# Mutating an antibody Fv against an N-acetyltransferase

The target is an N-acetyltransferase from Eubacteriales.

Target sequence: MICLRAVDERNWRAVTKLKVSEEQEHHVSSSMGILARAYAYHNHRGTVKAIYHYDILVGLLMYRDCDEINSFVLDQLMIDVNNQRNGYGREAVKQVINLMKEDSKYPRITLCYIEGDAIAKYLYTSLGFYHTGEVDEDEIIMAYDFS

Starting Fv, numbered sequentially along each chain: VH: QVQLVQSGAEVKKPGSSVKVSCKASGYRLFVYRQHWVRQAPGQGLEWIGYIYPYRGSTEYNQKFKDKATITADESTNTAYMELSSLRSEDTAVYYCARYYLPGSYWGQGTLVTVSS VL: DIQMTQSPSTLSASVGDRVTITCSASSSVSSYHWYQQKPGKAPKLLIYTASKLASGVPARFSGSGSGTEFTLTISSLQPDDFATYYCHQSSGSTRTFGQGTKVEVK

The two are predicted to dock like this:
């Protein structure tokens, strides 16, 4: 059972210890970087959620508003290296889609992944995200429309 | 139909600053890196830096970190580059560019001349 | 920053010649391109991602290489091809141009 929880005074230290593999550090921000980024986007509803499998912290995600493109943005997603390939990222994103659909401020979610990140590409494609055709150098944009 | 239109040529004195504009049309500047590149007379191309508003990032060539400031105004779809503490060696044509593969789009260039 | 070194700096050639320009990177690059520039004009993309032709570029242009060594080839030089050519890396957060190669009339 995946649960999205707030980051607060009780869990923030554990959140800062989440790690991806050394190879993934080229594609994935650190947990501290994600927390700092969410703070920087405070005025755009930058929001972090700790990802739990039952009571076990397994990852972190961040989302935000983007009025400029009329979209929610799934800005960051990481699953701890020791908990990867268990479907936790997939389930976490499904719950974010439902949260954003309930919020309904925008008609869609966008995200961006780095060219060559086959894990990210497979994950988002399997959830119904499609390539918008917008590619900026190594940044590839996908969208999910709330029909 | 993508176009990048830059502000006109500038003549500046040493120690002053200049702000060059680059207005994009045919696309939303917000979702793409907007690059700045310079070319001194008779010299090659030098990359200065970019702004990437969607990701909230700005990156600079080490050489230009204390010289150039790159910003963007999403409401006017315009990028800016400000050069500070101008010296004669800053005399160059300055280009804005979008590195879109399989193409690229470049402004017409802005000549900045620094002379006393 | 990754340095890009082109060879030769200047090349004299005649129409019909096969022209080869080499670029060496100071470390391995995953994304690199070739640009053409004529006097008074902005650069124009020729080859992207090592070997792919940009839109509207004639088939006489080709690119090859990987890692640290890259080559631009013009199979049969045309009058329109007398210009300066730059290699360009776009790996990671920084970008670098080579110093340029001027192809001029022999």
């Amino acid at each position: 059972m995946i649960c999205l929880r707030a980051v607060d005074e009780r869990n923030w230290r554990a959140v800062t210890k989440l790690k991806v593999s050394e190879e993934q550090e080229h594609h994935v921000s650190s947990s501290m970087g994600i927390l700092a980024r969410a703070y920087a986007y405070h005025n755009h509803r930058g929001t972090v959620k700790a990802i739990y499998h039952y009571d076990i912290l397994v990852g972190l995600l961040m989302y935000r508003d983007c009025d400029e493109i009329n979209s929610f943005v799934l800005d960051q997603l990481m699953i701890d290296v020791n908990n990867q390939r268990n479907g936790y990222g997939r389930e976490a994103v499904k719950q974010v889609i439902n949260l954003m659909k309930e919020d309904s401020k925008y008609p869609r979610i966008t995200l961006c992944y780095i060219e060559g990140d086959a894990i990210a590409k497979y994950l988002y494609t399997s959830l119904g995200f499609y390539h918008t055709g917008e590619v900026d150098e190594d940044e590839i944009i996908m969208a999910y429309d709330f029909s | 139909q993508v176009q990048l239109v830059q502000s006109g040529a500038e003549v500046k004195k040493p120690g002053s600053s200049v702000k060059v504009s680059c207005k994009a049309s045919g696309y939303r500047l917000f979702v793409y890196r907007q690059h700045w590149v310079r070319q001194a007379p008779g010299q090659g191309l030098e990359w200065i830096g970019y702004i990437y508003p969607y990701r909230g990032s700005t990156e600079y060539n080490q050489k230009f970190k204390d010289k150039a400031t790159i910003t963007a105004d999403e409401s006017t779809n315009t990028a800016y580059m400000e050069l500070s503490s101008l010296r004669s060696e800053d005399t160059a044509v300055y280009y804005c560019a979008r590195y879109y593969l399989p193409g690229s789009y470049w402004g017409q260039g802005t000549l900045v001349t620094v002379s006393s | 920053d990754i340095q890009m070194t082109q060879s030769p700096s200047t090349l004299s050639a005649s129409v019909g010649d096969r022209v080869t320009i080499t670029c060496s990177a100071s470390s391995s690059v995953s994304s690199y391109h070739w640009y053409q520039q004529k006097p008074g004009k902005a650069p124009k993309l020729l080859i992207y991602t090592a070997s792919k032709l940009a839109s509207g570029v004639p088939a006489r242009f080709s690119g090859s290489g990987s890692g640290t060594e890259f080559t631009l080839t013009i199979s049969s030089l045309q009058p329109d091809d007398f210009a300066t050519y730059y290699c360009h890396q776009s790996s990671g957060s920084t970008r670098t141009f080579g110093q340029g190669t001027k192809v001029e009339v022999k």

All structures and outcomes here are computed predictions, and none is a laboratory measurement.

## 1. Heavy-chain Y54→K

Y54→K, in CDR-H2, is predicted to destabilize the complex severely. In the starting template, the tyrosine rests against target I69 and V73 and hydrogen-bonds to T110, with a backbone hydrogen bond to R64. The mutant cannot be placed reliably on the target. A flexible, charged lysine probably suits this partly nonpolar patch much less than a ring does.

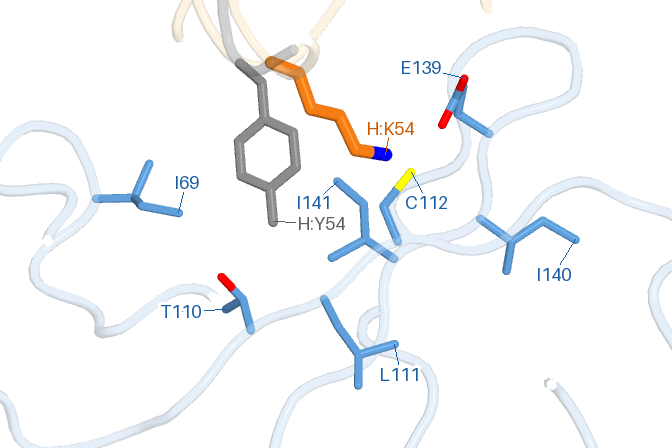
Heavy-chain Y54→K overlaid on the template pose, with the old side chain gray, the new one orange, and target residues including I69, T110 and E139 blue. Throughout, dashed lines are the polar contacts of just the one model drawn; the text counts only contacts that most of the models share.

## 2. Heavy-chain R55→T

With R55→T, also in CDR-H2, the modelled interaction gets much weaker. The arginine forms a salt bridge with target E139 and a backbone hydrogen bond to target R37, whose positive charge lies close by. Threonine would remove that repulsion, yet no dependable binding arrangement emerges. The salt bridge appears to be worth more than the nearby like charge costs.

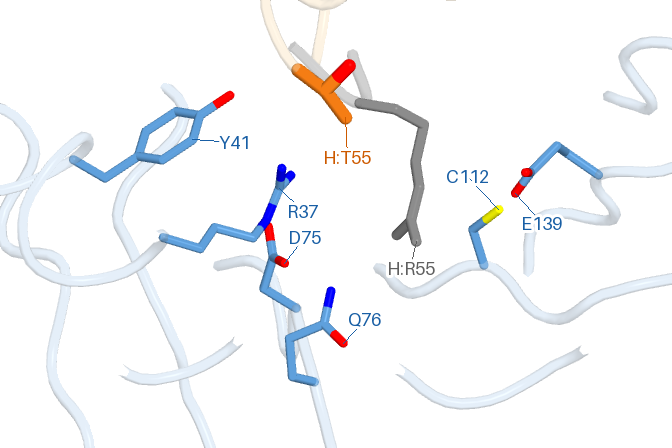
Heavy-chain R55→T overlaid on the template pose, with target R37, D75 and E139.

## 3. Heavy-chain Y99→L

The CDR-H3 mutant Y99→L comes out behind in the prediction. Tyrosine lies against target E137, whereas leucine only grazes the V135–E137 stretch, and the Fv shifts. Contacts appear elsewhere, including heavy-chain R33 with target E137 and heavy-chain Y100 with target E134. However, heavy-chain F30 loses target C66 and E68, and heavy-chain Y32 loses target D136. The cost may come from this wider rearrangement.

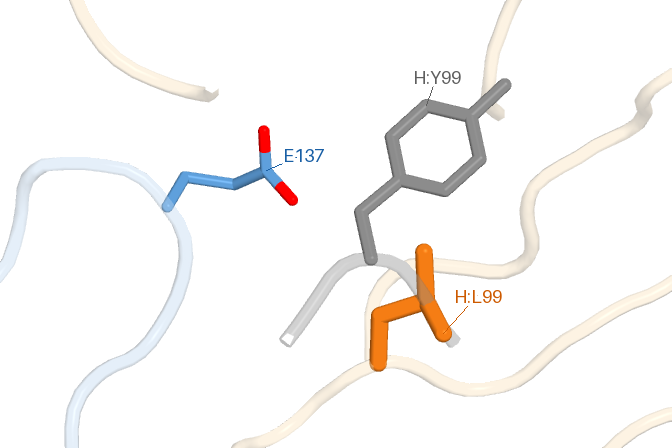
Heavy-chain Y99→L beside target E137.

## 4. Light-chain R95→N

R95→N, in CDR-L3, gives a far poorer predicted binder. The template arginine forms a salt bridge with target E137, and with asparagine the position of the Fv becomes uncertain. A short, neutral amide presumably lacks the reach and charge to hold that carboxylate.

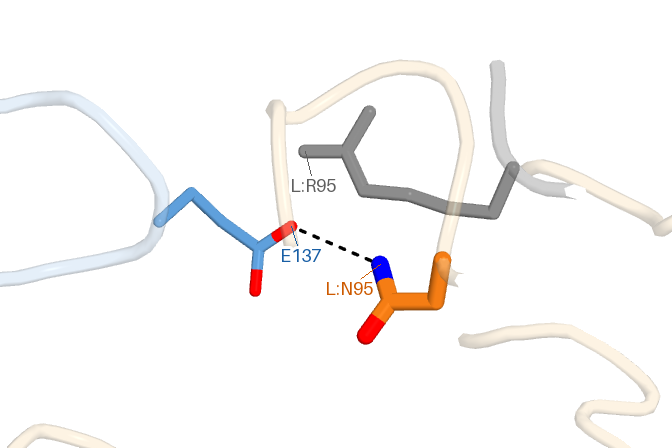
Light-chain R95→N with target E137.

## 5. Heavy-chain Y54→F

Y54→F is predicted to stabilize the complex. Phenylalanine keeps the backbone hydrogen bond to target R64 and the contacts with I69 and V73, while the hydrogen bond to target T110 gives way to packing. Taken with the lysine result, this suggests that the patch favors a nonpolar ring, and that the hydroxyl does not repay the cost of leaving water. This mutant becomes the template.

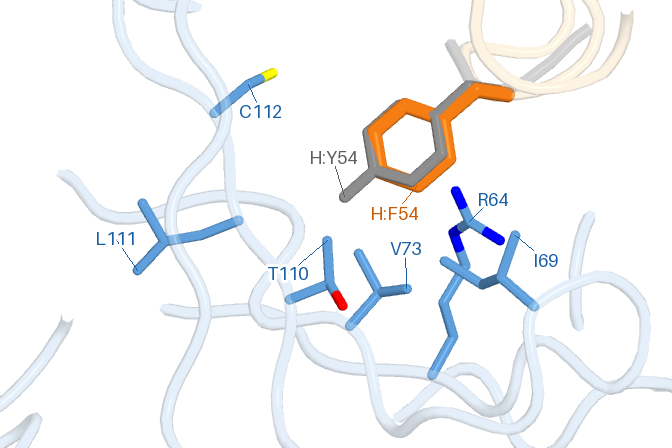
Heavy-chain Y54→F among target R64, I69, V73 and T110.

## 6. Heavy-chain F30→L

F30→L, in CDR-H1, falls far behind the new template in the prediction. Phenylalanine covers target C66, E68 and I69, while the leucine mutant has no well-defined placement. Being hydrophobic seems insufficient here, and the broad, flat ring may be what fits this surface.

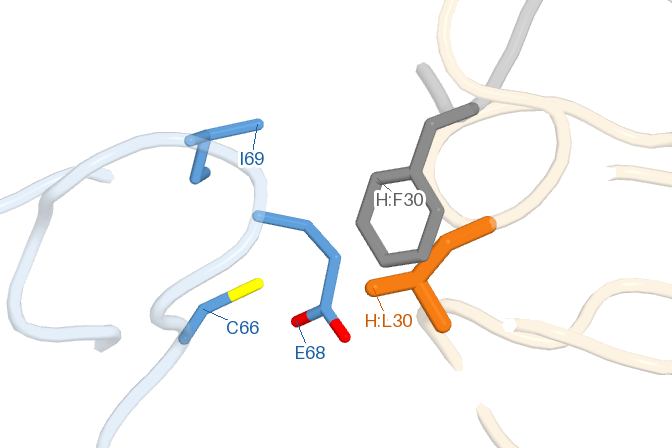
Heavy-chain F30→L with target C66, E68 and I69.

## 7. Heavy-chain R33→K

After R33→K, in CDR-H1, the modelled interaction is much weaker. Arginine forms salt bridges with target D136, D138 and E139. Lysine keeps its own backbone hydrogen bond and packing with D136, but loses a hydrogen bond to that residue's backbone, and its salt bridges go to E137 and E139. The charge is unchanged, so the penalty may reflect how differently lysine engages this acidic loop.

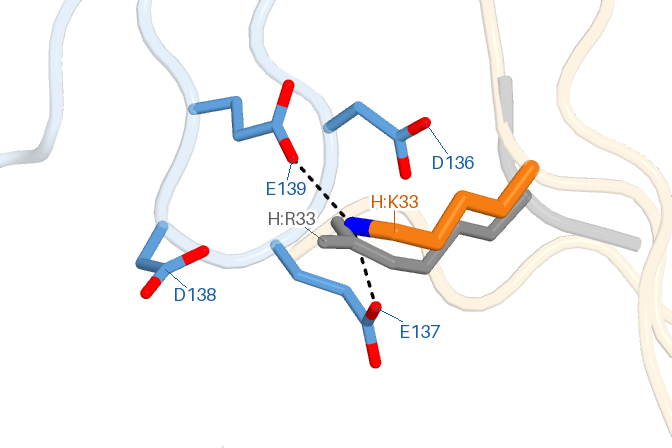
Heavy-chain R33→K with target D136, E137, D138 and E139.

## 8. Heavy-chain F30→R

F30→R is predicted to destabilize the complex greatly. Arginine could in principle pair with target E68, but the ring's contacts with C66, E68 and I69 are given up and no credible complex results. As with leucine, the likely problem is the missing aromatic face.

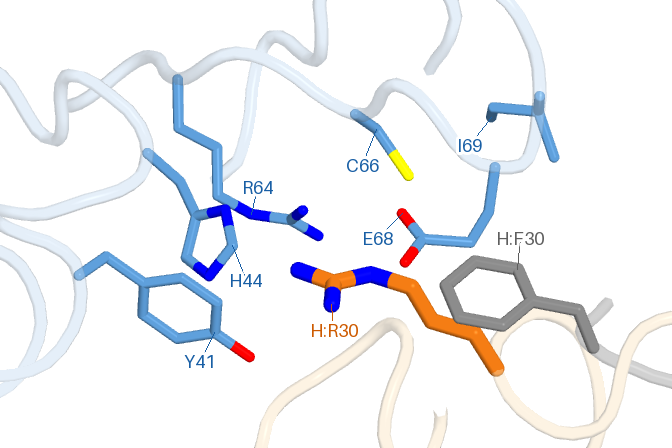
Heavy-chain F30→R with target residues including R64, C66, E68 and I69.

## 9. Light-chain R95→K

The R95→K mutant is a poorer predicted binder. Lysine preserves the salt bridge to target E137, and heavy-chain R33 now also touches and pairs with that glutamate. The loss is milder than with asparagine, which fits a role for positive charge, but the contacts do not explain arginine's advantage over lysine.

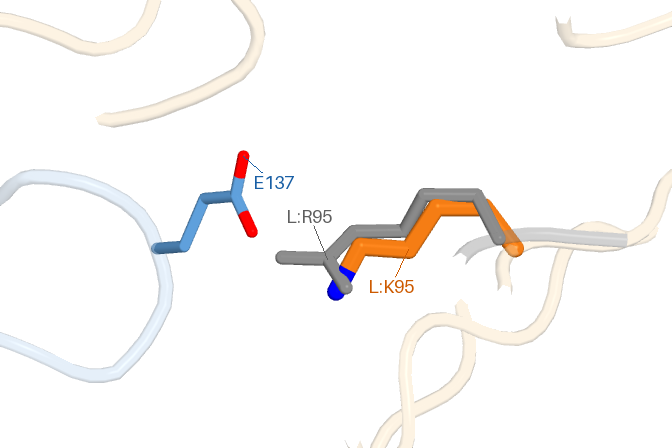
Light-chain R95→K beside target E137.

## 10. Heavy-chain Y100→R

Y100→R, in CDR-H3, comes out far behind in the prediction. Either side chain only brushes target V135, so the effect seems indirect. Heavy-chain Y32 and Y52 gain hydrogen bonds to target E134 and D136, respectively. Meanwhile, heavy-chain F30, F54 and R55 lose their respective contacts with target I69, T110 and C112. The new polar bonds apparently do not make up for the looser packing.

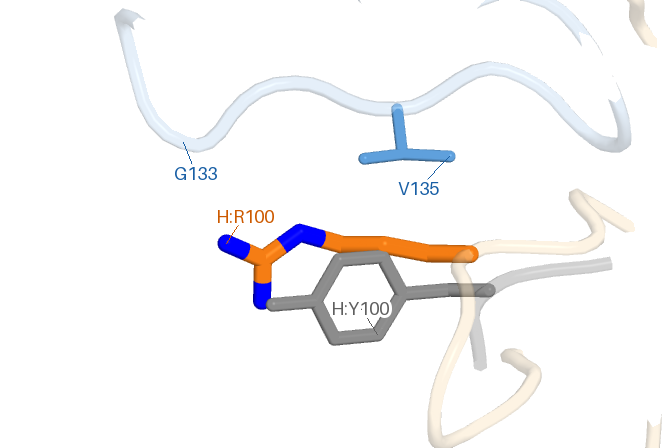
Heavy-chain Y100→R with target G133 and V135.

## 11. Heavy-chain V31→L

With V31→L, in CDR-H1, the modelled interaction gets stronger. Valine makes only glancing contact with target I69, E134, D136 and I141, whereas the longer leucine settles against I69. This plausibly extends the hydrophobic cluster that heavy-chain F30 and F54 form around the same residue. The template now carries heavy-chain V31→L + Y54→F.

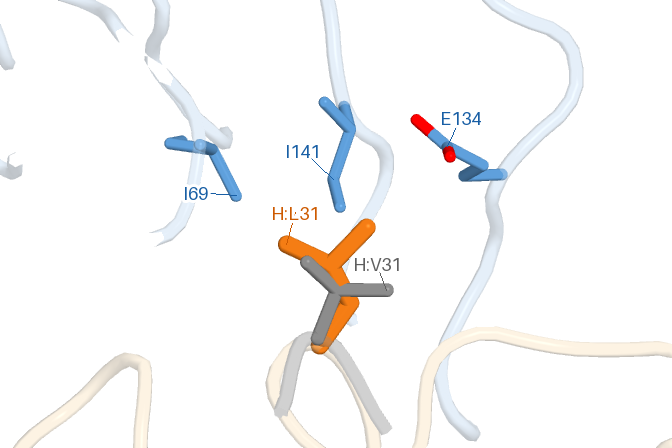
Heavy-chain V31→L among target I69, E134 and I141.

## 12. Heavy-chain Y99→M

Y99→M leaves predicted binding about the same. Methionine gives up the tyrosine's contact with target E137 and finds no lasting partner, but heavy-chain R33 and Y100 now lie against that glutamate. These neighbors may compensate, without the shift seen with leucine on the earlier template. The mutation is not kept.

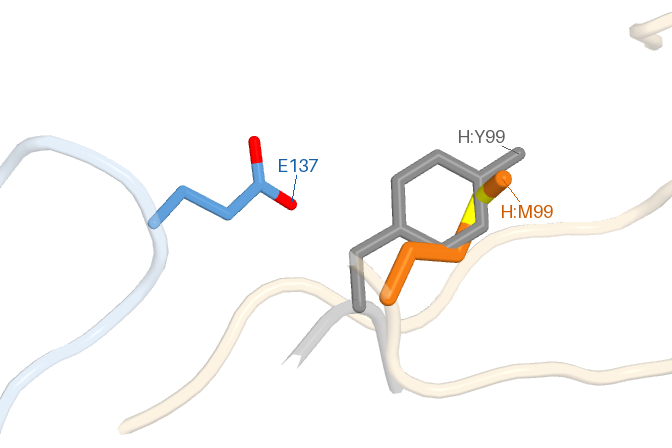
Heavy-chain Y99→M with target E137.

## 13. Heavy-chain H35→Y

H35→Y, in CDR-H1, comes out roughly level with the template in the prediction. Like histidine, tyrosine hydrogen-bonds to target E137. It also presses against that residue, as heavy-chain R33 now does, with no evident benefit. Either hydrogen-bonding ring seems adequate, and the template retains histidine.

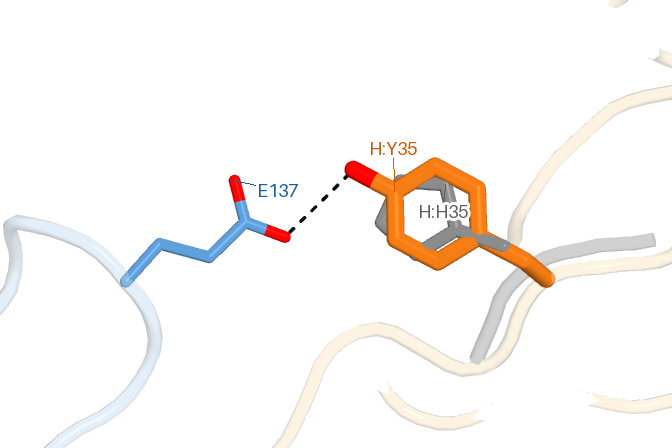
Heavy-chain H35→Y beside target E137.

## 14. Heavy-chain R33→Q

R33→Q yields a much poorer predicted binder. In the current template, arginine forms salt bridges with target D136 and E139, along with packing and a backbone hydrogen bond at D136. Neutral glutamine cannot form those ion pairs, which may be part of why the mutant finds no convincing position on the target.

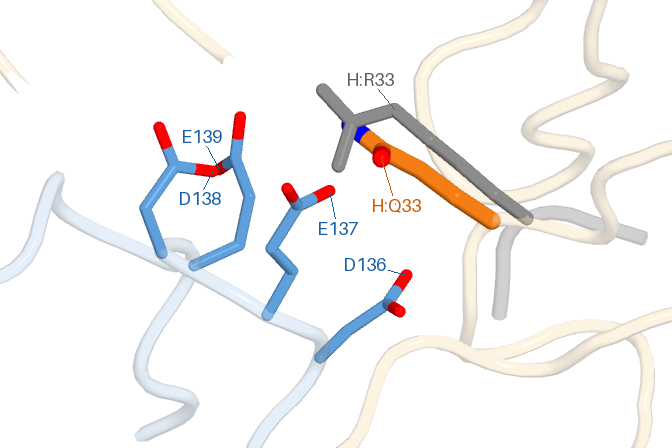
Heavy-chain R33→Q with the target stretch D136–E139.

## 15. Heavy-chain R33→G

R33→G is predicted to destabilize the complex, though less severely than the lysine and glutamine mutations. The backbone hydrogen bond to target D136 survives, while the salt bridges and packing disappear. Lost charge alone cannot explain this ordering. Perhaps an ill-fitting side chain disturbs the loop more than an empty space does. Arginine stays in the template.

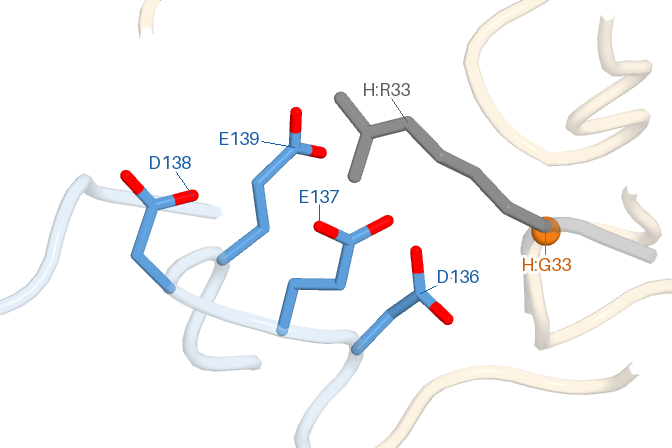
Heavy-chain R33→G with target D136, E137, D138 and E139.

## 16. Heavy-chain G56→R

G56→R, in CDR-H2, makes the modelled interaction much weaker. Glycine scarcely reaches target Y41. Arginine lies against target Y41 and H44 and forms a salt bridge with E68, but also approaches the positive R64. Next door, heavy-chain R55 switches its backbone hydrogen bond from target R37 to Y41 and loses C112, while heavy-chain Y52 gains a hydrogen bond to target D136. Repulsion and the disturbed neighbor probably outweigh the added contacts, and the mutation is dropped.

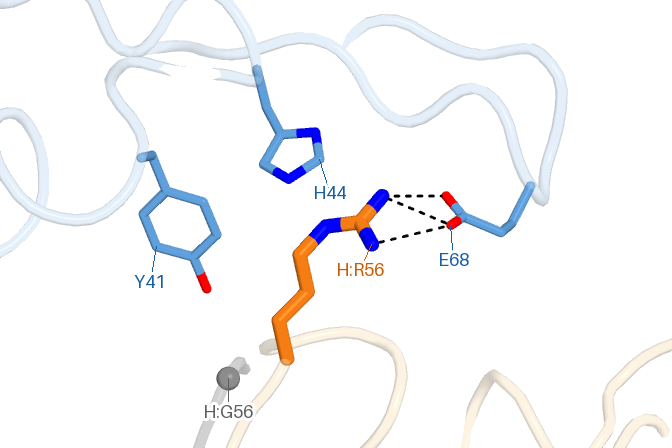
Heavy-chain G56→R with target Y41, H44 and E68.

## Final design

The best design carries heavy-chain V31→L + Y54→F. It is a far better predicted binder than the starting Fv, and its interface is modelled with confidence.

Final sequence: VH: QVQLVQSGAEVKKPGSSVKVSCKASGYRLFLYRQHWVRQAPGQGLEWIGYIYPFRGSTEYNQKFKDKATITADESTNTAYMELSSLRSEDTAVYYCARYYLPGSYWGQGTLVTVSS VL: DIQMTQSPSTLSASVGDRVTITCSASSSVSSYHWYQQKPGKAPKLLIYTASKLASGVPARFSGSGSGTEFTLTISSLQPDDFATYYCHQSSGSTRTFGQGTKVEVK

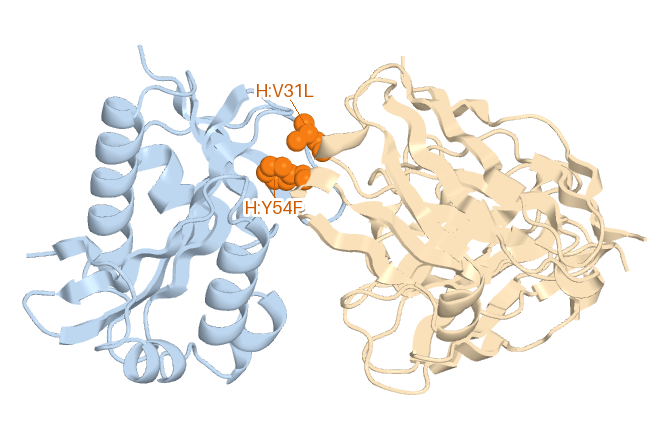
The whole final complex, with the target pale blue, the Fv pale orange, and heavy-chain L31 and F54 as orange spheres.

## What this target wants from a binder

Around target I69, the predictions favor well-fitted nonpolar side chains: phenylalanine at heavy-chain 30, leucine over valine at 31, and phenylalanine over tyrosine at 54, where the ring also meets target V73 and T110.

Along the acidic target stretch D136–E139, they favor arginine at heavy-chain 33 and 55 and at light-chain 95. Lysine falls short at 33 and 95 despite its matching charge. Other positions near target E137 are more tolerant: heavy-chain 35 accepts histidine or tyrosine, and heavy-chain 99 accepts tyrosine or methionine, though leucine fares worse.

The predictions argue against replacing the rings at heavy-chain 30 and 54 with positive side chains, and against adding arginine at heavy-chain 56 or 100. In those last cases, new polar contacts come with the loss of established ones, and predicted binding is much weaker.